Mutations in a minibinder against a tail terminator

The target was a tail terminator from a marine sediment metagenome.

Target sequence: MAYANVAYETFLTGMETILREEFKGSASVYIAEIPEAQTGIAIRLWYLGFEAVDPPFLAVAQEYRHSAEVIVSLPEGDEIVETIDARLEFMSRALRILNDNKNYSPSSVYKWHDGVGDEGEKQEPEIDAETGLKIKEEGWRFIYSATVTEPIA

Starting binder sequence: HSIYVPQETLNEFALKFVEKHPEYFFFVVDLGRDEYYPELMDQIIDEEKEFDLEIVRKVAEENGISEDDFLEFLKLFKRELQEFLKEKNQ

Folding the sequences together gives this model.
């Protein structure tokens, strides 16, 4: 079992589980880098990496701060209502429910703590001028981070 | 007088303890992360000292753990550490 593989998948699948329970059928949740045609609101998770944090005094565990980007997008052609943007509302719910699970145990072996999302921001679409391919989807995004505790043996 | 146990020895014991008691893995982690680690470990290392219940309550609250469950863990951890130390001195 690859070390990075366990922590990475546990963090991302934990986020996926939390978000799928909150949204159920009202939004699709993806752990994916590959764009797809969408028929409703999509929440996409993109892993950004990890960094080591100071270990506990008793050397039974190691801890890493993991980060992922959460992007909420809508099907092309939807218009933004001046007072309410559906993407912003769904992003706010996603941020709230992840922050409500800031100390989440996705398995009996791994637990995260101090989970927190940033304030979020609107992401403007970006198209590669040479290829015409969409590089960034229009949507609302935030970065969620949490410290994951892992046994050292 | 002061009782000294090398950190290396505490780490060795802690690894054996979590292997034997996997249900307490996160309790050991929380103990080792807390600002009151020095005080609690001093109470663990010294067989004659009792746990300061105000400290126990504070640490349990800060880590979202039942005070009673945390105290039960601390007593078990202390008892087994004391047994481990006796065996290591033979």
């Amino acid at each position: 079992m690859a070390y990075a593989n366990v922590a990475y998948e546990t963090f991302l699948t934990g986020m996926e589980t939390i978000l799928r329970e909150e949204f159920k059928g009202s939004a699709s949740v993806y752990i994916a880098e590959i764009p797809e045609a969408q028929t409703g609101i999509a929440i996409r998770l993109w892993y950004l990496g990890f960094e080591a944090v100071d270990p506990p005094f008793l050397a039974v565990a190691q801890e890493y701060r993991h980060s992922a980007e959460v992007i909420v997008s809508l099907p092309e052609g939807d218009e933004i209502v001046e007072t309410i943007d559906a993407r912003l509302e769904f992003m706010s719910r996603a941020l709230r429910i992840l922050n409500d699970n800031k100390n989440y145990s996705p398995s009996s072996v791994y637990k995260w703590h101090d989970g927190v999302g940033d304030e979020g921001e609107k992401q403007e679409p970006e198209i590669d001028a040479e290829t015409g391919l969409k590089i960034k989807e229009e949507g609302w995004r935030f970065i969620y981070s949490a410290t994951v505790t892992e046994p050292i043996a | 007088h002061s009782i000294y146990v090398p950190q290396e020895t505490l780490n060795e014991f802690a690894l054996k303890f979590v292997e034997k008691h996997p249900e307490y893995f996160f309790f050991v982690v929380d103990l080792g992360r807390d600002e009151y680690y020095p005080e609690l470990m001093d109470q663990i290392i010294d067989e004659e000292k009792e746990f300061d219940l105000e400290i126990v309550r504070k640490v349990a609250e800060e880590n979202g753990i039942s005070e009673d469950d945390f105290l039960e863990f601390l007593k078990l951890f202390k008892r087994e550490l004391q047994e481990f130390l006796k065996e290591k001195n033979q």

All structures and effects here came from computational prediction, and none was measured in an assay.

Mutant 1. A14V/F26Y. In the starting binder, the first parent, A14 on helix 1 lay against target L58, and F26 on helix 2 touched target V109, Y110, K111 and T149. With A14V/F26Y in place, predicted binding fell sharply. The mutant could not be placed reliably on the target. Both side chains had grown, so crowding was plausible, but the effects of the two could not be separated.

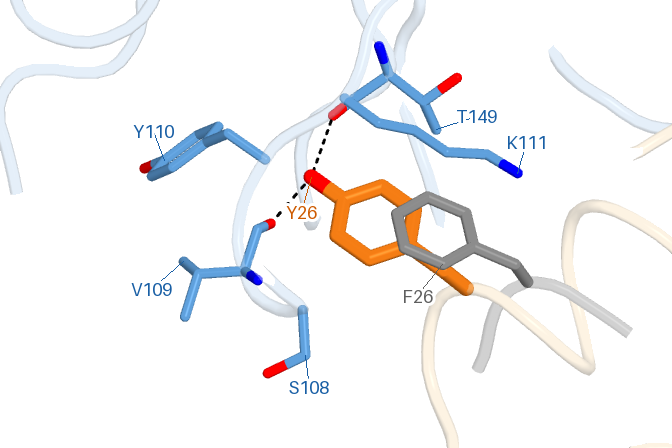
F26Y beside target S108, V109, Y110, K111 and T149, with the old side chain in gray, the new one in orange and target residues in blue. In every panel, a dashed line is a polar contact in that particular model; the discussion ignores those that don't recur across predictions.

Mutant 2. V29H/M41W. Binder V29 on helix 2 rested against target T149, and M41 on helix 3 against target L58. In the V29H/M41W mutant, predicted recognition of the target was poorer than in the parent. The modelled complex was too uncertain to yield contacts. Either ring may have been too bulky for a site previously filled by a smaller nonpolar side chain.

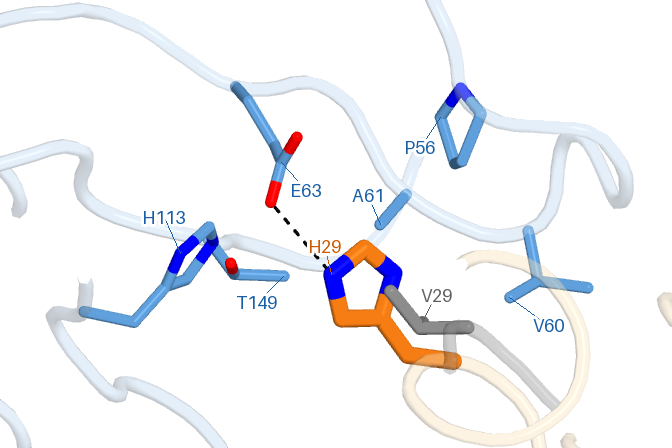
V29H with target P56, V60, A61, E63, H113 and T149.

Mutant 3. D30N. Binder D30 on helix 2 only grazed target K111. On evaluation, this binder was predicted to bind about as strongly as the parent, which was retained. N30 made no persistent contact with the target. The negative charge apparently contributed little in this background, despite the nearby lysine.

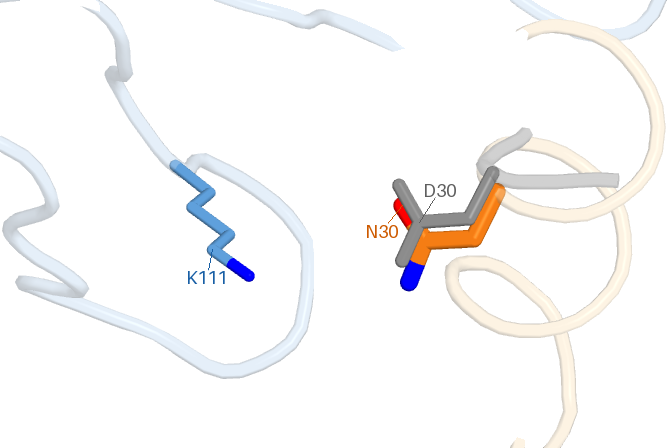
D30N near target K111.

Mutant 4. N11D/F25T. Binder N11 on helix 1 touched target A59 and hydrogen-bonded to its backbone, while F25 on helix 2 covered target V60, A61 and P151. Of the two designs, parent and mutant, neither was clearly the better predicted binder, so the parent stayed. D11 bonded to the backbone of target L58 instead. T25 reached only target P151, which binder F26 now touched as well. These new contacts may have offset those lost.

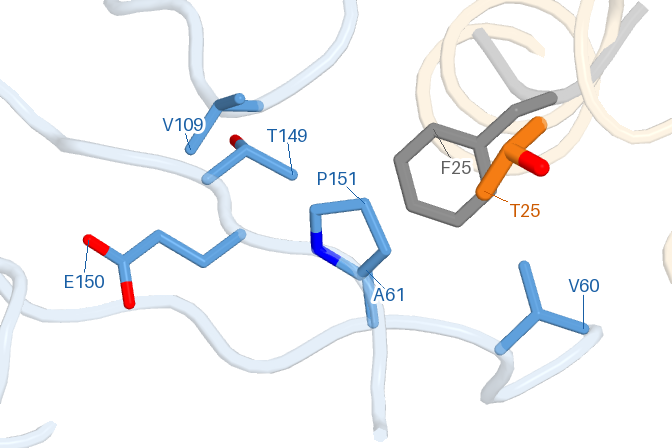
F25T with target V60, A61, V109, T149, E150 and P151.

Mutant 5. N11Y/F26D. Binder N11 supplied the hydrogen bond to the backbone of target A59, and F26 lay across target V109, Y110, K111 and T149. With N11Y/F26D in place, computed binding dropped steeply. No dependable binding arrangement emerged. A tyrosine may have been too large for the spot at 11, or a carboxylate too costly to bury at 26, even near target K111.

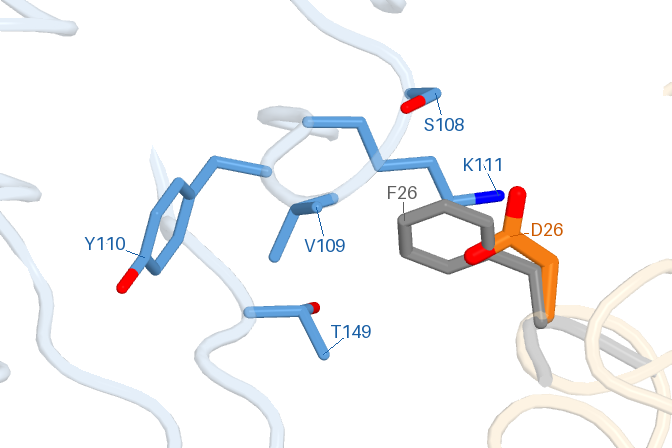
F26D with target S108, V109, Y110, K111 and T149.

Mutant 6. V28E/R33F. On helix 2, binder V28 touched target L58 and V60. Binder R33 formed a salt bridge with target E63 and lay against target H113, to which it also hydrogen-bonded. In the V28E/R33F mutant, modelled recognition was poorer than in the parent. Its position on the target was uncertain. The pair put a charge beside nonpolar residues and removed one from a polar patch, and either mismatch could have been responsible.

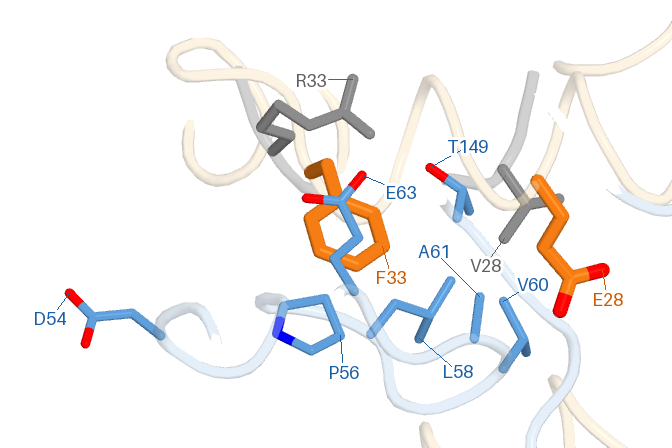
R33F and V28E with target D54, P56, L58, V60, A61, E63 and T149.

Mutant 7. L15N/G32S. Binder L15 on helix 1 touched target V60, and G32 on helix 2 shared a backbone-to-backbone hydrogen bond with target F57. This binder was predicted to bind more strongly than the parent and became the new parent. N15 hydrogen-bonded to the backbone of target A59. S32 kept the main-chain bond, added hydrogen bonds to the backbones of target F57 and L58, and nestled against L58. Binder V28 and L31 lost contact with target L58, while R33 fitted more closely against target E63. Small polar side chains seemed to suit this loop's exposed backbone, though neither mutation could be credited alone.

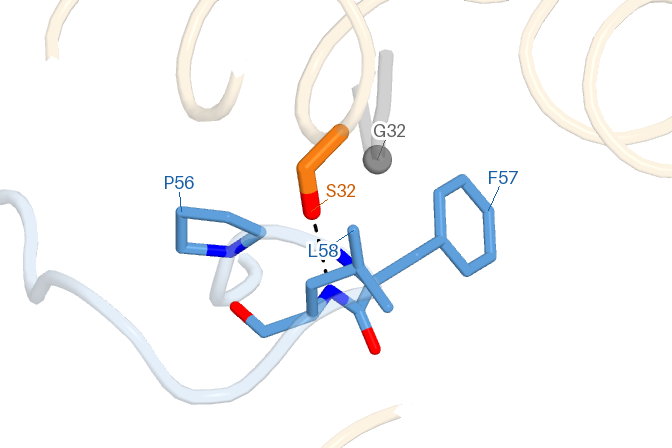
G32S with target P56, F57 and L58.

Mutant 8. F25L/R33E. In the new parent, binder F25 touched target V60, A61 and V109, and R33 engaged target E63 and H113. Of the two designs, the parent was by far the better predicted binder. The mutant gave no trustworthy complex. Repulsion between binder E33 and target E63 was the likelier cause, since position 25 had already tolerated a smaller side chain in mutant 4.

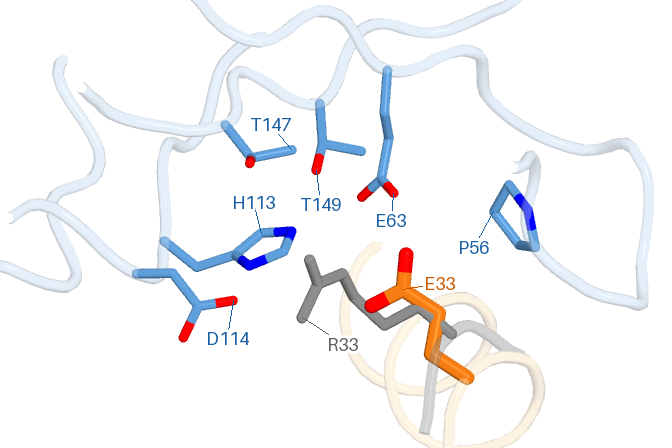
R33E with target P56, E63, H113, D114, T147 and T149.

Mutant 9. N11S/R33N. Binder N11 bonded to the backbone of target A59, and R33 bridged to target E63 while bonding to target H113. With N11S/R33N in place, predicted binding fell. S11 reproduced the contacts of N11, and binder N15 picked up a contact with target V60. N33, however, touched only target P56. That pointed to position 33, where the short, neutral amide had given up both E63 and H113.

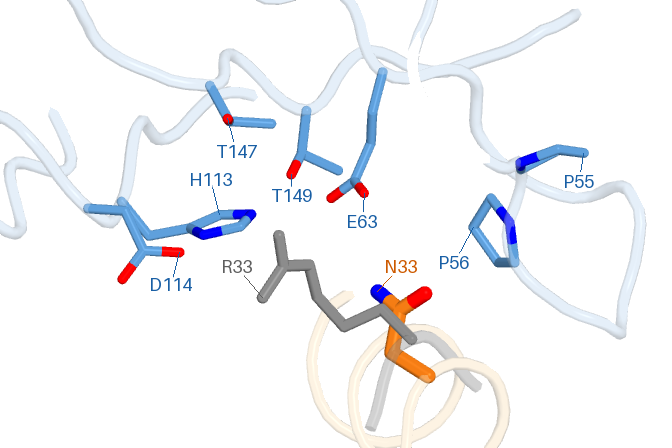
R33N with target P55, P56, E63, H113, D114, T147 and T149.

Mutant 10. Q7M/R33G. Binder Q7 on helix 1 hydrogen-bonded to the backbone of target F57, and R33 held target E63 and H113. In the Q7M/R33G mutant, computed recognition was much poorer than in the parent. The binding geometry could not be modelled with confidence. Methionine could not be expected to replace the amide's hydrogen bond, and glycine both removed the salt bridge and may have loosened helix 2. Their separate costs were unknown.

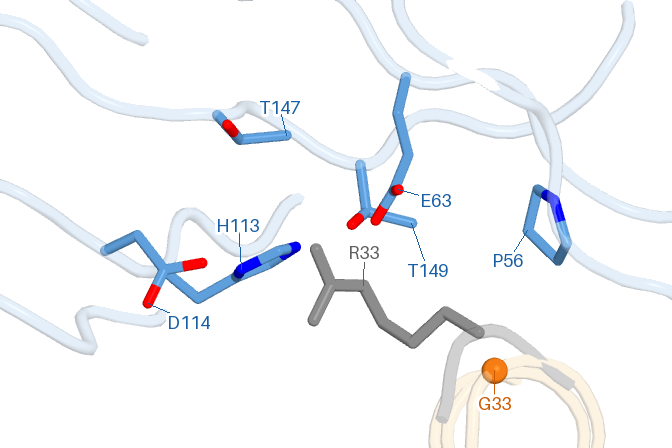
R33G with target P56, E63, H113, D114, T147 and T149.

Mutant 11. Y37F. Binder Y37 on helix 3 lay against target F57 and L58. When evaluated, this binder matched the parent in predicted strength, and the mutation was not carried forward. F37 touched the same two residues. The ring evidently did the work against these hydrophobic side chains, with little need for the hydroxyl.

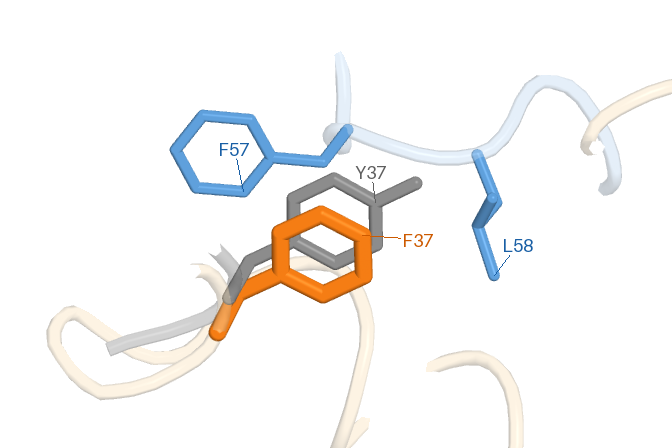
Y37F with target F57 and L58.

Mutant 12. F25Y/E62K. Binder F25 touched target V60, A61 and V109, whereas E62 on helix 4 had no lasting contact with the target. Of the two designs, the better predicted binder was the mutant, which replaced the parent. Y25 stayed against target V60 and V109, lost A61, and gained a hydrogen bond to the backbone of V60. K62 likewise made no regular contact. The new hydrogen bond was the simplest explanation, although an indirect effect of the charge reversal could not be excluded.

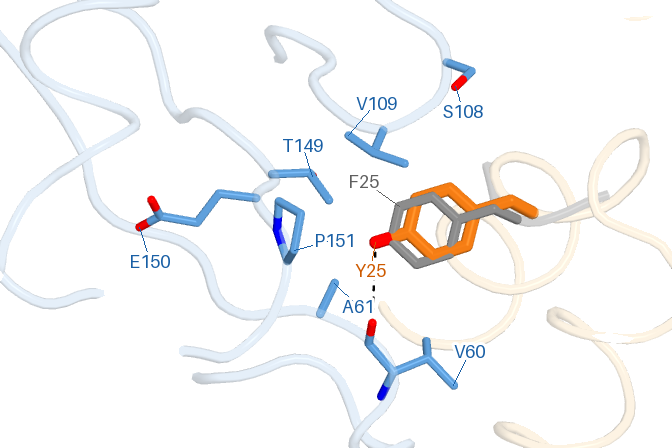
F25Y with target V60, A61, S108, V109, T149, E150 and P151.

Mutant 13. F26L. Binder F26 by now touched target S108, V109, Y110 and K111. With F26L in place, predicted binding rose, and this mutant became the parent. L26 kept the contacts with target S108, V109 and K111 but not Y110. The backbone of binder N63, on helix 4, gained a hydrogen bond to target K111. A smaller side chain that was still hydrophobic may have let the binder settle closer here. That reading was compatible with the losses in the mutants carrying the larger Y26 or the charged D26.

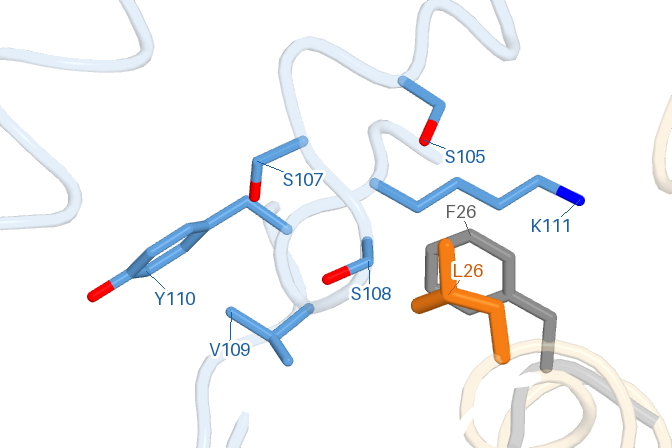
F26L with target S105, S107, S108, V109, Y110 and K111.

Mutant 14. S32A. Binder S32 touched target L58 and hydrogen-bonded to the backbones of target F57 and L58, in addition to its main-chain bond with F57. In the S32A mutant, predicted recognition was about equal to that of the parent, so serine was kept. A32 retained the main-chain bond and the contact with L58 but lost the hydroxyl's bonds. Those bonds therefore seemed dispensable, and any benefit from G32S in mutant 7 may have come from filling a small gap or from greater helix stability than glycine offered.

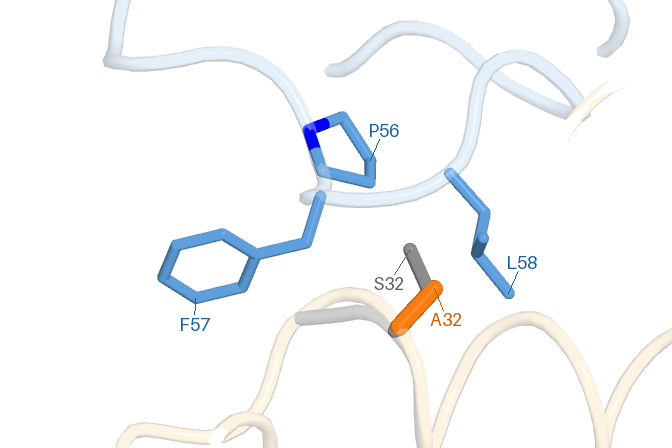
S32A with target P56, F57 and L58.

Mutant 15. A14F/V28M. Binder A14 sat against target L58, and V28 against target V60. This binder was predicted to bind far more weakly than the parent. F14 merely brushed target L58 and V60, and M28 touched L58 in place of V60. Three helix 1 hydrogen bonds to the target backbone disappeared: Q7 to F57, and both N11 and N15 to A59. The added bulk, most plausibly at 14, appeared to have pushed helix 1 off the loop.

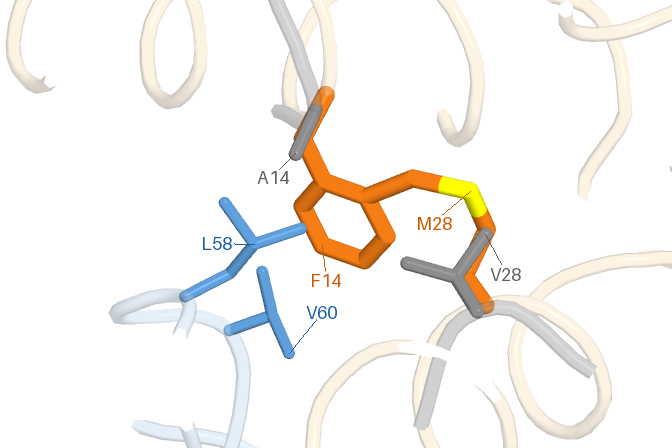
A14F and V28M with target L58 and V60.

Mutant 16. R33S. In this parent, binder R33 formed salt bridges with both target E63 and D114, and still touched and hydrogen-bonded to target H113. Of the two designs, the parent was the better predicted binder. S33 managed only a hydrogen bond to target E63. This single mutation showed that the arginine mattered in its own right, probably for its reach and positive charge, in line with the losses in every mutant carrying F, E, N or G there.

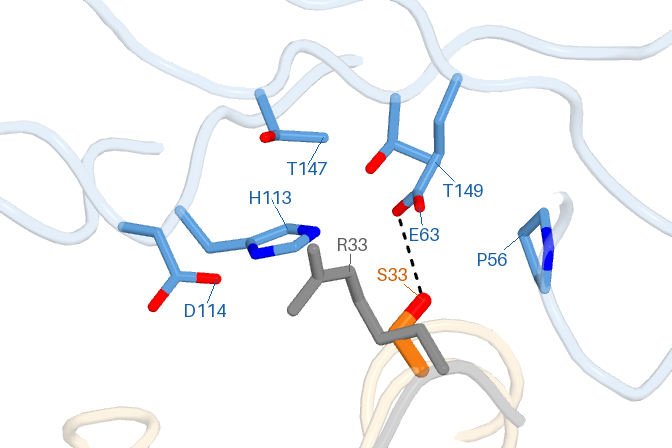
R33S with target P56, E63, H113, D114, T147 and T149.

Mutant 17. A14Y. The methyl group of binder A14 lay against target L58. With A14Y in place, predicted binding fell heavily. No reliable placement on the target was found. Here position 14 was changed alone, and the result agreed with the double mutants containing V14 and F14. There was probably room for little more than alanine between helix 1 and the target loop.

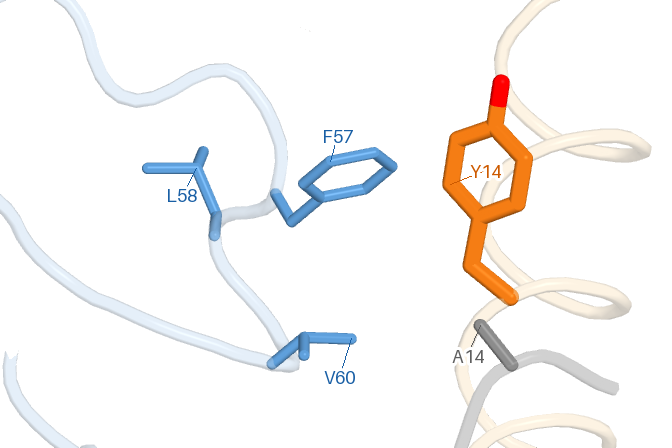
A14Y with target F57, L58 and V60.

The best design overall was mutant 13, which carried L15N/F25Y/F26L/G32S/E62K. It was predicted to bind far better than the starting design, and its interface was modelled with confidence.

Final binder sequence: HSIYVPQETLNEFANKFVEKHPEYYLFVVDLSRDEYYPELMDQIIDEEKEFDLEIVRKVAEKNGISEDDFLEFLKLFKRELQEFLKEKNQ

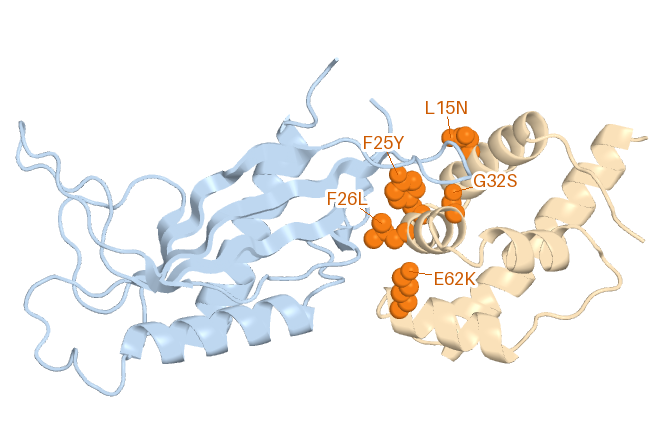
The whole final complex, with the target in pale blue, the binder in pale orange and the side chains that differ from the start as orange spheres.

The predictions favored a binder that fitted closely around the target loop from F57 to A61 and hydrogen-bonded to its backbone. Binder Q7, N11, N15 and Y25 supplied such bonds through their side chains, and position 32 through its main chain. The close fit called for alanine at 14 and accepted serine or alanine at 32. The loop's hydrophobic side chains were covered by an aromatic ring at 37, either tyrosine or phenylalanine, and by the valines at 28 and 29, which were replaced only in double mutants.

Beside the loop, the predictions favored leucine over phenylalanine at binder position 26, against target S108, V109 and K111, and arginine at 33, against target E63, H113 and D114. Binder D30 formed a salt bridge with target K111 in the final model, but its value in that background was untested. The clearest things to avoid were a larger side chain at 14 and loss of the arginine at 33. Tyrosine or aspartate at 26, a charge at 28, and bulky rings at 11, 29 or 41 also looked unfavorable, though each was seen only alongside a second mutation.